# Reshaping a minibinder for ribosome hibernation promoting factor

A histidine projects from a helix of ribosome hibernation promoting factor, offering a ring that can both form hydrogen bonds and pack against nonpolar groups. Alanines and basic residues surround it, and a strand of this target runs alongside. A 66-residue minibinder is modelled against that surface.

Target sequence: MKINLSGHHVEVNDSIKEHIEEKFSKIANHFPTLIALDVIISKEHHKHQVELTTTYEGGRISATGTDEVMYPAIASAAKKLDAALKHRKGQLKANLHTKPDPTTPEIAHEKVQEMNLA

Starting binder sequence: PSIREMIDAGLEVAAEPDPDGLTFLRLSFRGRSVMVTAEPSDSEIRAEIRRRFARLRAEVEAEEAQ

This is the structural model for those sequences.
């Protein structure tokens, strides 16, 4: 799995690159069909944001971690990416759900509101 | 823009529940999509949706300009 790492307002050194590669080696072992992972680290005010994007089984998957400290932000993003990849893998194994799940603007709207989006 | 404004502009948001109790959002625009993790306590989910919609729009605009 190739890792494309870039930084916006954050210096990306060898230590950060090594940490990224180590953190995501477990994901690569779990999902060997992954070809590339795009990693963007940015800093906004006092927060670090780590954004991950990959393609898995024909679907684009992204995860974002945010923390005042960079390494916790990376860990948060990695955890979310692993969960999303596992979810997609489970969907593909469940042929009974080859049709779209019930998705309507009303259902999606309710979920967004339950997440305190007002 | 608000979530409602983005939906009016063409964003589709679909919730995909997971057996482990997590919720994932599929964000779609003009045949392009991305799946993101949406935790109920995530105060930054609106900003993430906003960023993702902007990128989906930019991808469509760049492709149509070719």
């Amino acid at each position: 799995m190739k890792i494309n790492l870039s930084g916006h307002h954050v210096e990306v050194n060898d230590s950060i690159k090594e940490h990224i590669e180590e953190k995501f080696s477990k994901i690569a072992n779990h999902f060997p069909t992954l070809i590339a992972l795009d990693v963007i680290i940015s800093k906004e005010h006092h927060k670090h944001q780590v954004e991950l994007t990959t393609t898995y089984e024909g679907g684009r998957i992204s995860a974002t971690g945010t923390d005042e400290v960079m390494y916790p932000a990376i860990a948060s993003a990695a955890k979310k990416l692993d969960a999303a990849l596992k979810h997609r893998k489970g969907q593909l194994k469940a042929n009974l759900h080859t049709k779209p799940d019930p998705t309507t603007p009303e259902i999606a709207h309710e979920k967004v509101q339950e997440m305190n989006l007002a | 823009p608000s979530i409602r404004e983005m939906i009016d502009a063409g964003l589709e948001v679909a919730a995909e529940p997971d057996p482990d109790g997590l919720t994932f959002l599929r964000l779609s625009f003009r045949g392009r999509s991305v799946m993101v993790t949406a935790e109920p306590s995530d105060s930054e989910i609106r900003a993430e949706i906003r960023r993702r919609f902007a990128r989906l729009r930019a991808e469509v605009e760049a492709e149509e300009a070719q």

All structures and binding outcomes here come from computation, with nothing measured in an experiment. Each round makes replacements in the best binder so far, called the baseline.

## Asp20Tyr + Phe24Asn

Binder Asp20 sits in a loop without a lasting target contact, while Phe24, on strand 2, rests against target Ala83, Ala84 and His87. What happens when they become tyrosine and asparagine?

The modelled interface deteriorates sharply, and the binder can no longer be placed reliably. Losing the phenyl ring that covers a nonpolar patch is the likelier cause, although neither replacement is tested alone.

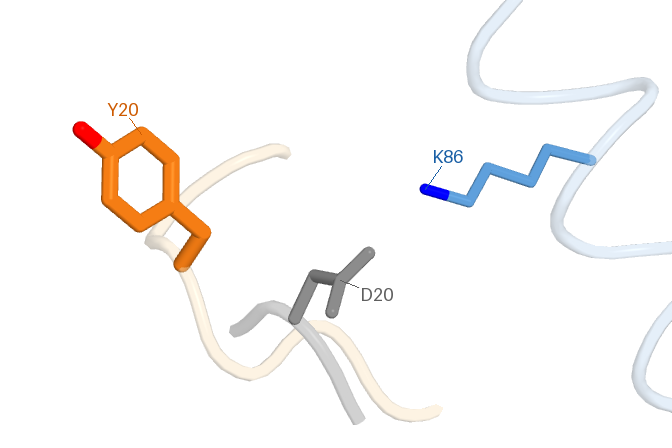
Asp20Tyr is laid onto the earlier design's pose near target Lys86, with the old side chain gray, the new one orange and the target blue. Only one of the repeated predictions is pictured each time, with dashes for its possible hydrogen bonds; the description keeps to bonds found in a majority of the models.

## Glu48Lys

On binder helix 2, Glu48 hydrogen-bonds to target Thr64. How does lysine fare there?

It is predicted to impair binding, and its position on the target is uncertain. Lysine cannot accept a hydrogen bond as glutamate does, and added positive charge may suit this lysine-rich surface poorly.

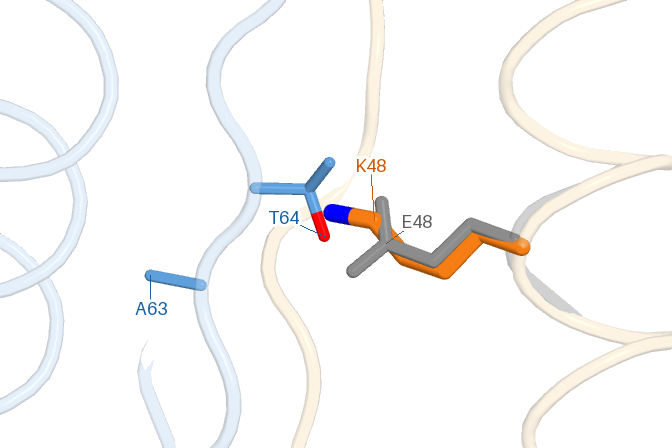
Glu48Lys is shown beside target Ala63 and Thr64.

## Ala14Gln + Glu16Val

On binder strand 1, Ala14 has no regular target partner, and Glu16 hydrogen-bonds to target His87 and Gln91. What follows from glutamine and valine in their places?

Predicted affinity is much lower, with no dependable bound arrangement. Valine cannot make those hydrogen bonds, but its branched shape or the larger side chain at 14 could equally be responsible.

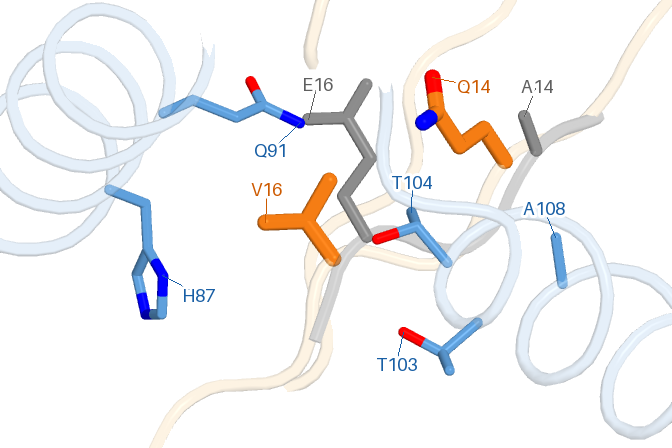
Ala14Gln + Glu16Val appears with target His87, Gln91, Thr103, Thr104 and Ala108.

## Ser33Ala

Ser33, on binder strand 3, only grazes target Arg60. Does removing its hydroxyl matter?

The variant scores level with the baseline and is not kept. Alanine brushes the same arginine, and binder Asp18 stops packing against target His87. The hydroxyl appears to contribute little.

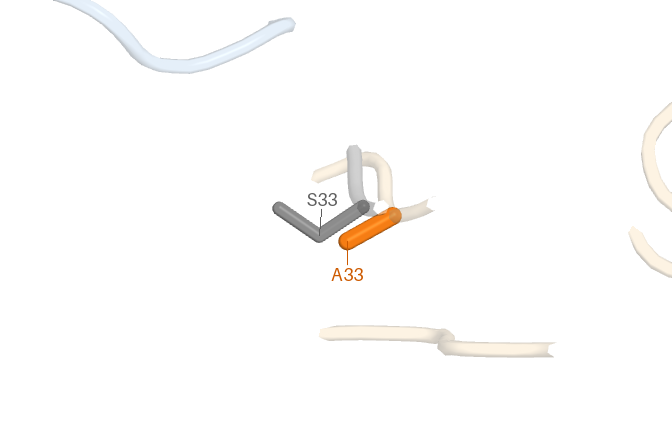
Ser33Ala is shown with no target residue near enough to draw.

## Thr37Ala

Further along binder strand 3, Thr37 lies against target Lys80. What does trimming it to alanine do?

The modelled interface improves greatly, making this the new baseline. Ala37 still meets the lysine. Binder Arg51 and Arg52 gain packing against target Thr64 and Ser62, respectively, while binder Asp18 loses hold of target His87. A smaller side chain plausibly lets helix 2 settle closer to the target strand.

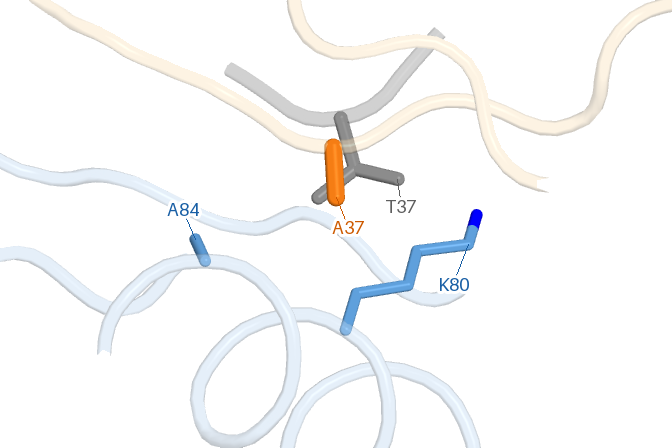
Thr37Ala faces target Lys80 and Ala84.

## Arg26Leu

Arg26, on binder strand 2, puts a positive charge near target Arg88. What is the effect of an uncharged leucine?

Predicted affinity is essentially unchanged, so the baseline stays. Leu26 finds no consistent partner, and contacts rearrange near the target's C-terminus. Repulsion between the arginines probably costs little, perhaps because both can turn toward water.

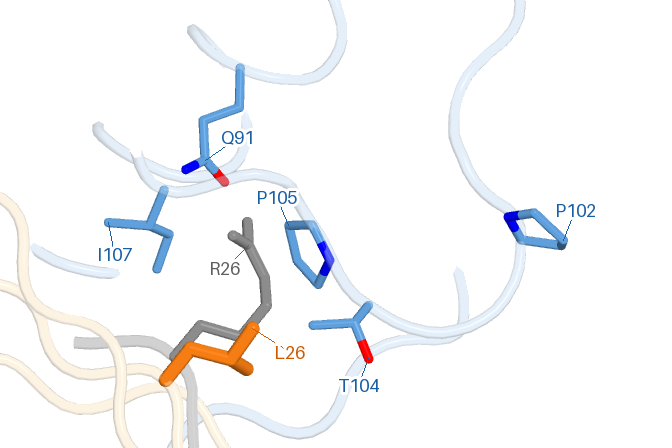
Arg26Leu is drawn with target Gln91, Pro102, Thr104, Pro105 and Ile107.

## Val34His

Val34, on binder strand 3, lies across target Arg60, Ile61 and Ser62. How does histidine compare?

It scores below the baseline. His34 keeps the contact with target Arg60 and hydrogen-bonds to Ser62, but it leaves Ile61 and the binder shifts. Valine's compact shape and preference for strands may serve the pairing between the chains better than a polar ring.

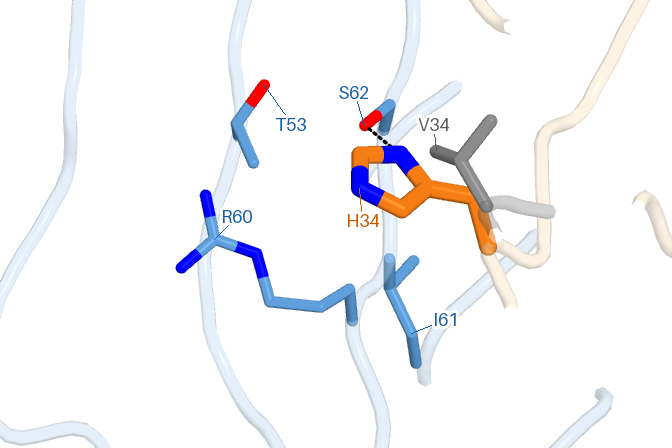
Val34His sits by target Thr53, Arg60, Ile61 and Ser62.

## Arg46Asn

Binder Arg46 reaches from helix 2 to lean on target Met115. What happens with the shorter asparagine?

The replacement is predicted to impair binding severely. Asn46 meets target Leu117 instead, and the binder moves, with its strand 3 losing packing against target Arg88 and Ser62. Arginine's long hydrocarbon stem may help hold the target's tail in place.

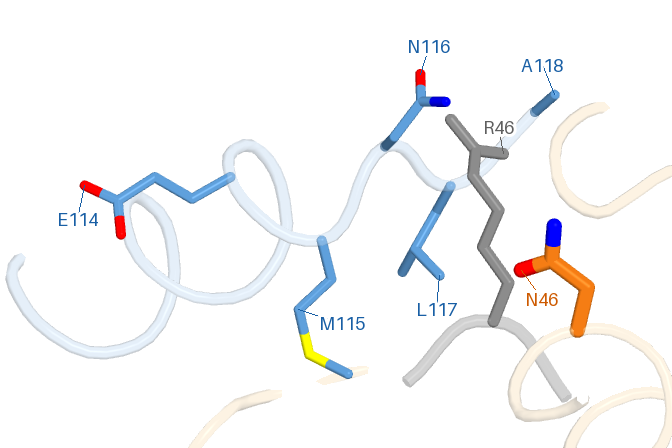
Arg46Asn is shown along target Glu114 through Ala118.

## Arg4Met + Ala37Tyr

Arg4, on binder helix 1, touches target Asn116, and binder Ala37 touches target Lys80. How do methionine and tyrosine change the picture?

The pair scores far below the baseline. Met4 has no lasting target contact, Tyr37 stays against the lysine, and binder Arg51 loses its packing with target Thr64. Bulk at 37 may undo the closer fit, though the loss of Arg4 could also contribute.

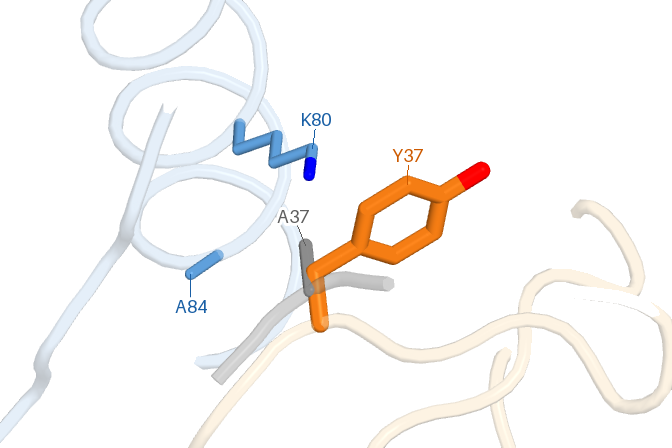
Ala37Tyr appears beside target Lys80 and Ala84.

## Ile45Arg + Ile49Val

On binder helix 2, Ile45 presses against target Met115, while Ile49 has no steady partner on the target. What comes of arginine and valine here?

Predicted affinity is far lower. Arg45 loses the methionine, and Val49 only skims it. Putting a charge into a hydrophobic contact is a plausible cause, but the smaller valine might also loosen the binder's own packing.

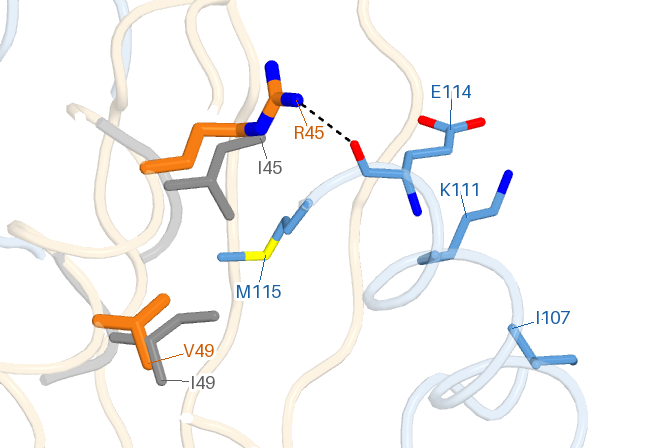
Ile45Arg + Ile49Val is drawn with target Ile107, Lys111, Glu114 and Met115.

## Ala9Glu + Ala37Val

Binder Ala9, on helix 1, makes no regular target contact, and Ala37 rests on target Lys80. What if they become glutamate and valine?

The modelled interface deteriorates markedly. Glu9 stays unengaged and Val37 keeps the lysine contact. Binder Arg51 loses its packing with target Thr64, while binder Asp18 regains its hydrogen bond to target His87. This echoes the design with the similarly shaped threonine, suggesting crowding at 37 without ruling out an effect of Glu9.

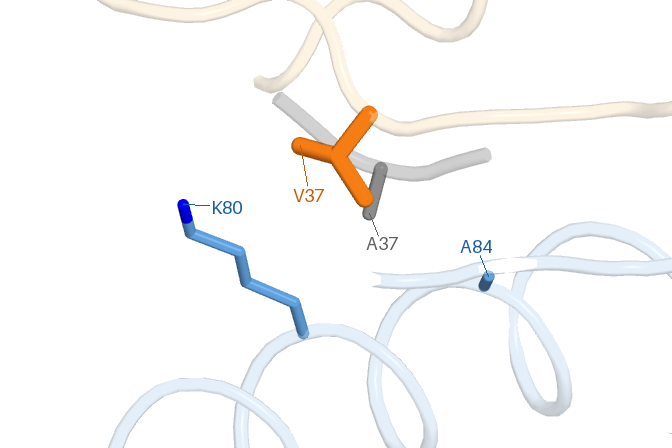
Ala37Val is shown opposite target Lys80 and Ala84.

## Glu16Lys

Binder Glu16 hydrogen-bonds to target His87 and Gln91. What does reversing its charge do?

Predicted binding hardly moves, and glutamate is retained. Lys16 gives up those bonds and lies against target Thr104. The bonds therefore seem dispensable in this baseline, which cautions against blaming their loss for the Ala14Gln + Glu16Val result.

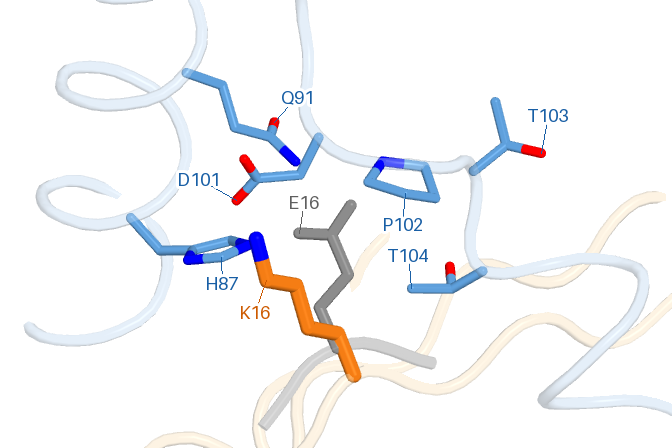
Glu16Lys appears with target His87, Gln91 and Asp101 through Thr104.

## Val36Ala + Pro40Ser

Val36, on binder strand 3, contacts target Ser62, and binder Pro40, in the following loop, has no persistent target contact. How do alanine and serine fare?

Together they are predicted to improve binding, and both join the baseline. Ala36 only grazes target Ser62, and Ser40 finds no steady partner. The binder shifts, however, so that its Glu39 forms a salt bridge with target Lys80 and its Arg46 hydrogen-bonds to the backbone of target Asn116. Less bulk, a freer loop or both may allow this adjustment.

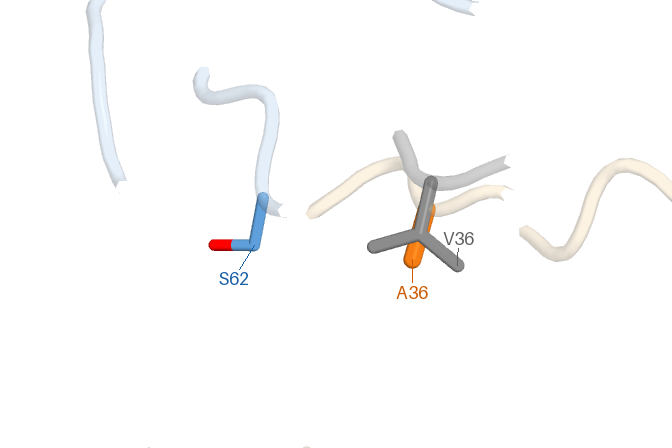
Val36Ala sits next to target Ser62.

## Asp18Leu

In this baseline, Asp18 on binder strand 1 has no stable contact with the target. What does leucine do in its place?

Predicted affinity is higher, and the replacement is carried forward. Leu18 settles against target Ala83 and His87, while binder Phe24 gives up the alanine and binder Met35 the histidine. Leucine probably suits the patch because it can cover a methyl group and a ring without the cost of burying a charge.

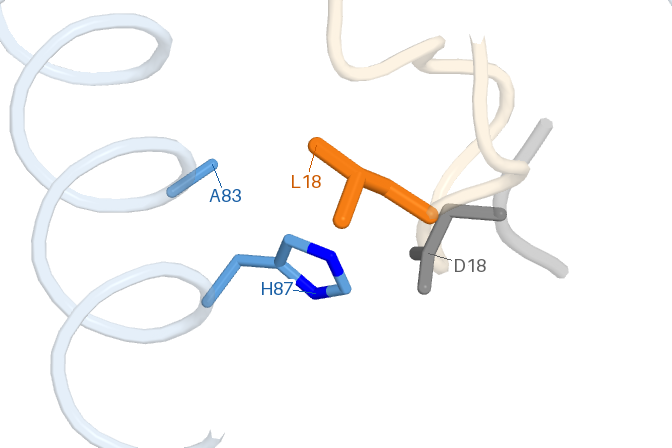
Asp18Leu is shown with target Ala83 and His87.

## Leu18Tyr + Arg52Tyr

Binder Leu18 covers target Ala83 and His87. Arg52, on binder helix 2, forms a salt bridge with target Glu51 and both touches and hydrogen-bonds to target Ser62. What happens with tyrosine at each position?

The variant scores below the baseline. Tyr18 keeps the same partners, while Tyr52 trades the salt bridge for hydrogen bonds to target Ala63 and Thr64. Binder Arg51 loses its own bond to that threonine. The missing charge pair may explain the decline, although a poorer fit at 18 remains possible.

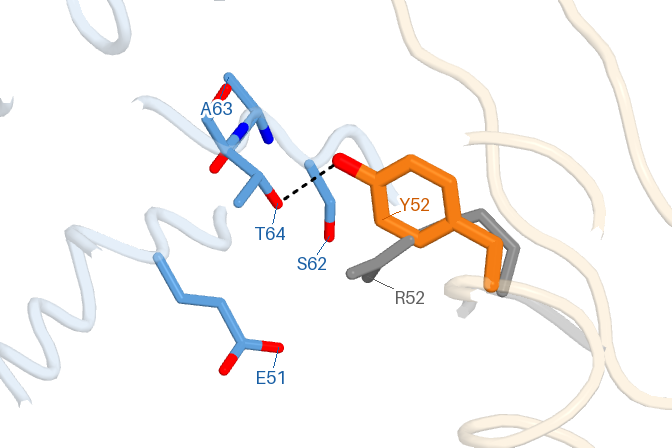
Arg52Tyr faces target Glu51, Ser62, Ala63 and Thr64.

## Ala36Tyr + Ala37Ile

Binder Ala36 lightly brushes target Ser62 and Ala84, and binder Ala37 meets target Lys80. What follows from enlarging both?

The pair is predicted to impair binding greatly. Tyr36 lies against target Ser62, and Ile37 against target Lys80 and Ala84, but binder Arg51 and Arg52 lose hydrogen bonds to the target strand. The extra bulk may prop helix 2 away, with each replacement's share unresolved.

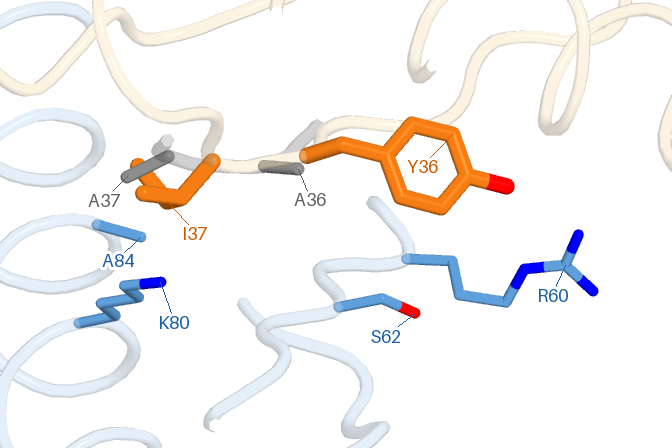
Ala36Tyr + Ala37Ile is drawn among target Arg60, Ser62, Lys80 and Ala84.

## Glu39Leu

Glu39, at the end of binder strand 3, lies along target Lys80 and forms a salt bridge with it. How does leucine compare?

The variant scores about the same and is not adopted. Leu39 makes only glancing contact with the lysine. The salt bridge apparently adds little, as is common for charge pairs that compete with water.

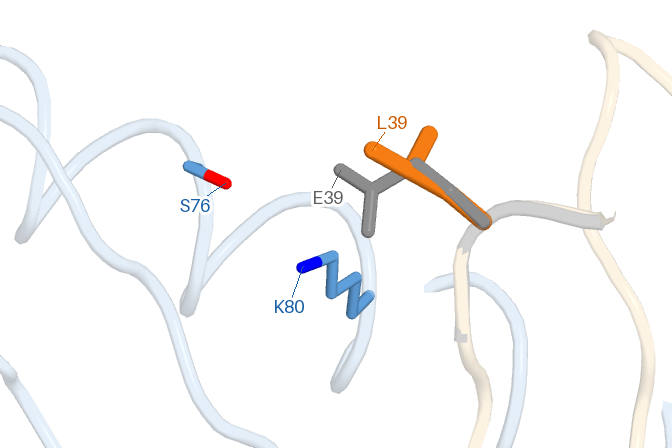
Glu39Leu appears near target Ser76 and Lys80.

## Glu16Arg

Binder Glu16 now touches target Ala108 as well as hydrogen-bonding to target His87 and Gln91. What does arginine change?

Predicted affinity holds steady, and the baseline stands. Arg16 keeps the alanine contact without the hydrogen bonds, and binder Ala14 picks up target Ile107. As with lysine, the position seems to accept a long side chain of either charge.

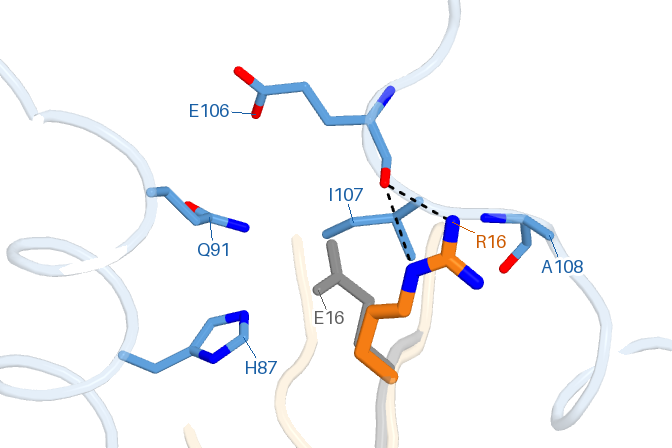
Glu16Arg is shown with target His87, Gln91, Glu106, Ile107 and Ala108.

## What the predictions favor

The best design comes from the Asp18Leu round. It carries Asp18Leu + Val36Ala + Thr37Ala + Pro40Ser, scores far above the start and has a confidently modelled interface.

Final binder sequence: PSIREMIDAGLEVAAEPLPDGLTFLRLSFRGRSVMAAAESSDSEIRAEIRRRFARLRAEVEAEEAQ

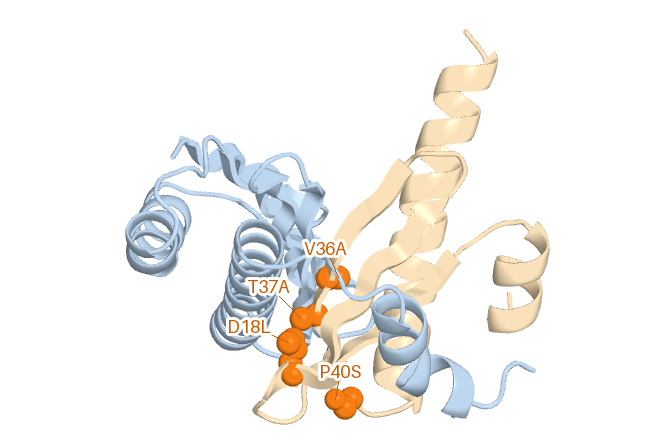
The final complex shows the target in pale blue and the binder in pale orange, with side chains that differ from the start as orange spheres.

The predictions favor a binder whose strand 3 pairs closely with the target, through backbone hydrogen bonds from binder Met35 to target Arg60 and Ser62. On that strand they prefer valine to histidine at 34 and a small residue at 37, where alanine alone gives a large gain. Alanine at 36 is supported only in combination with serine at 40.

Around this pairing, they favor hydrophobic side chains at binder 18 and 24 to cover target Ala83, Ala84 and His87, and the hydrocarbon portions of binder Ile45 and Arg46 against target Met115. Binder Arg51 and Arg52 supply long polar side chains for target Thr64, Ser62 and Glu51. The evidence for 24, 45 and 52 comes from paired replacements, and that for 51 from contacts alone.

Binder positions 26, 33 and 39 tolerate the replacements tried, and 16 accepts either charge. The predictions disfavor lysine at 48, asparagine at 46, and variants that add bulk at 36 and 37 or put polar residues at 24 or 45. Overall, they reward a close fit and nonpolar cover more consistently than an extra hydrogen bond or salt bridge.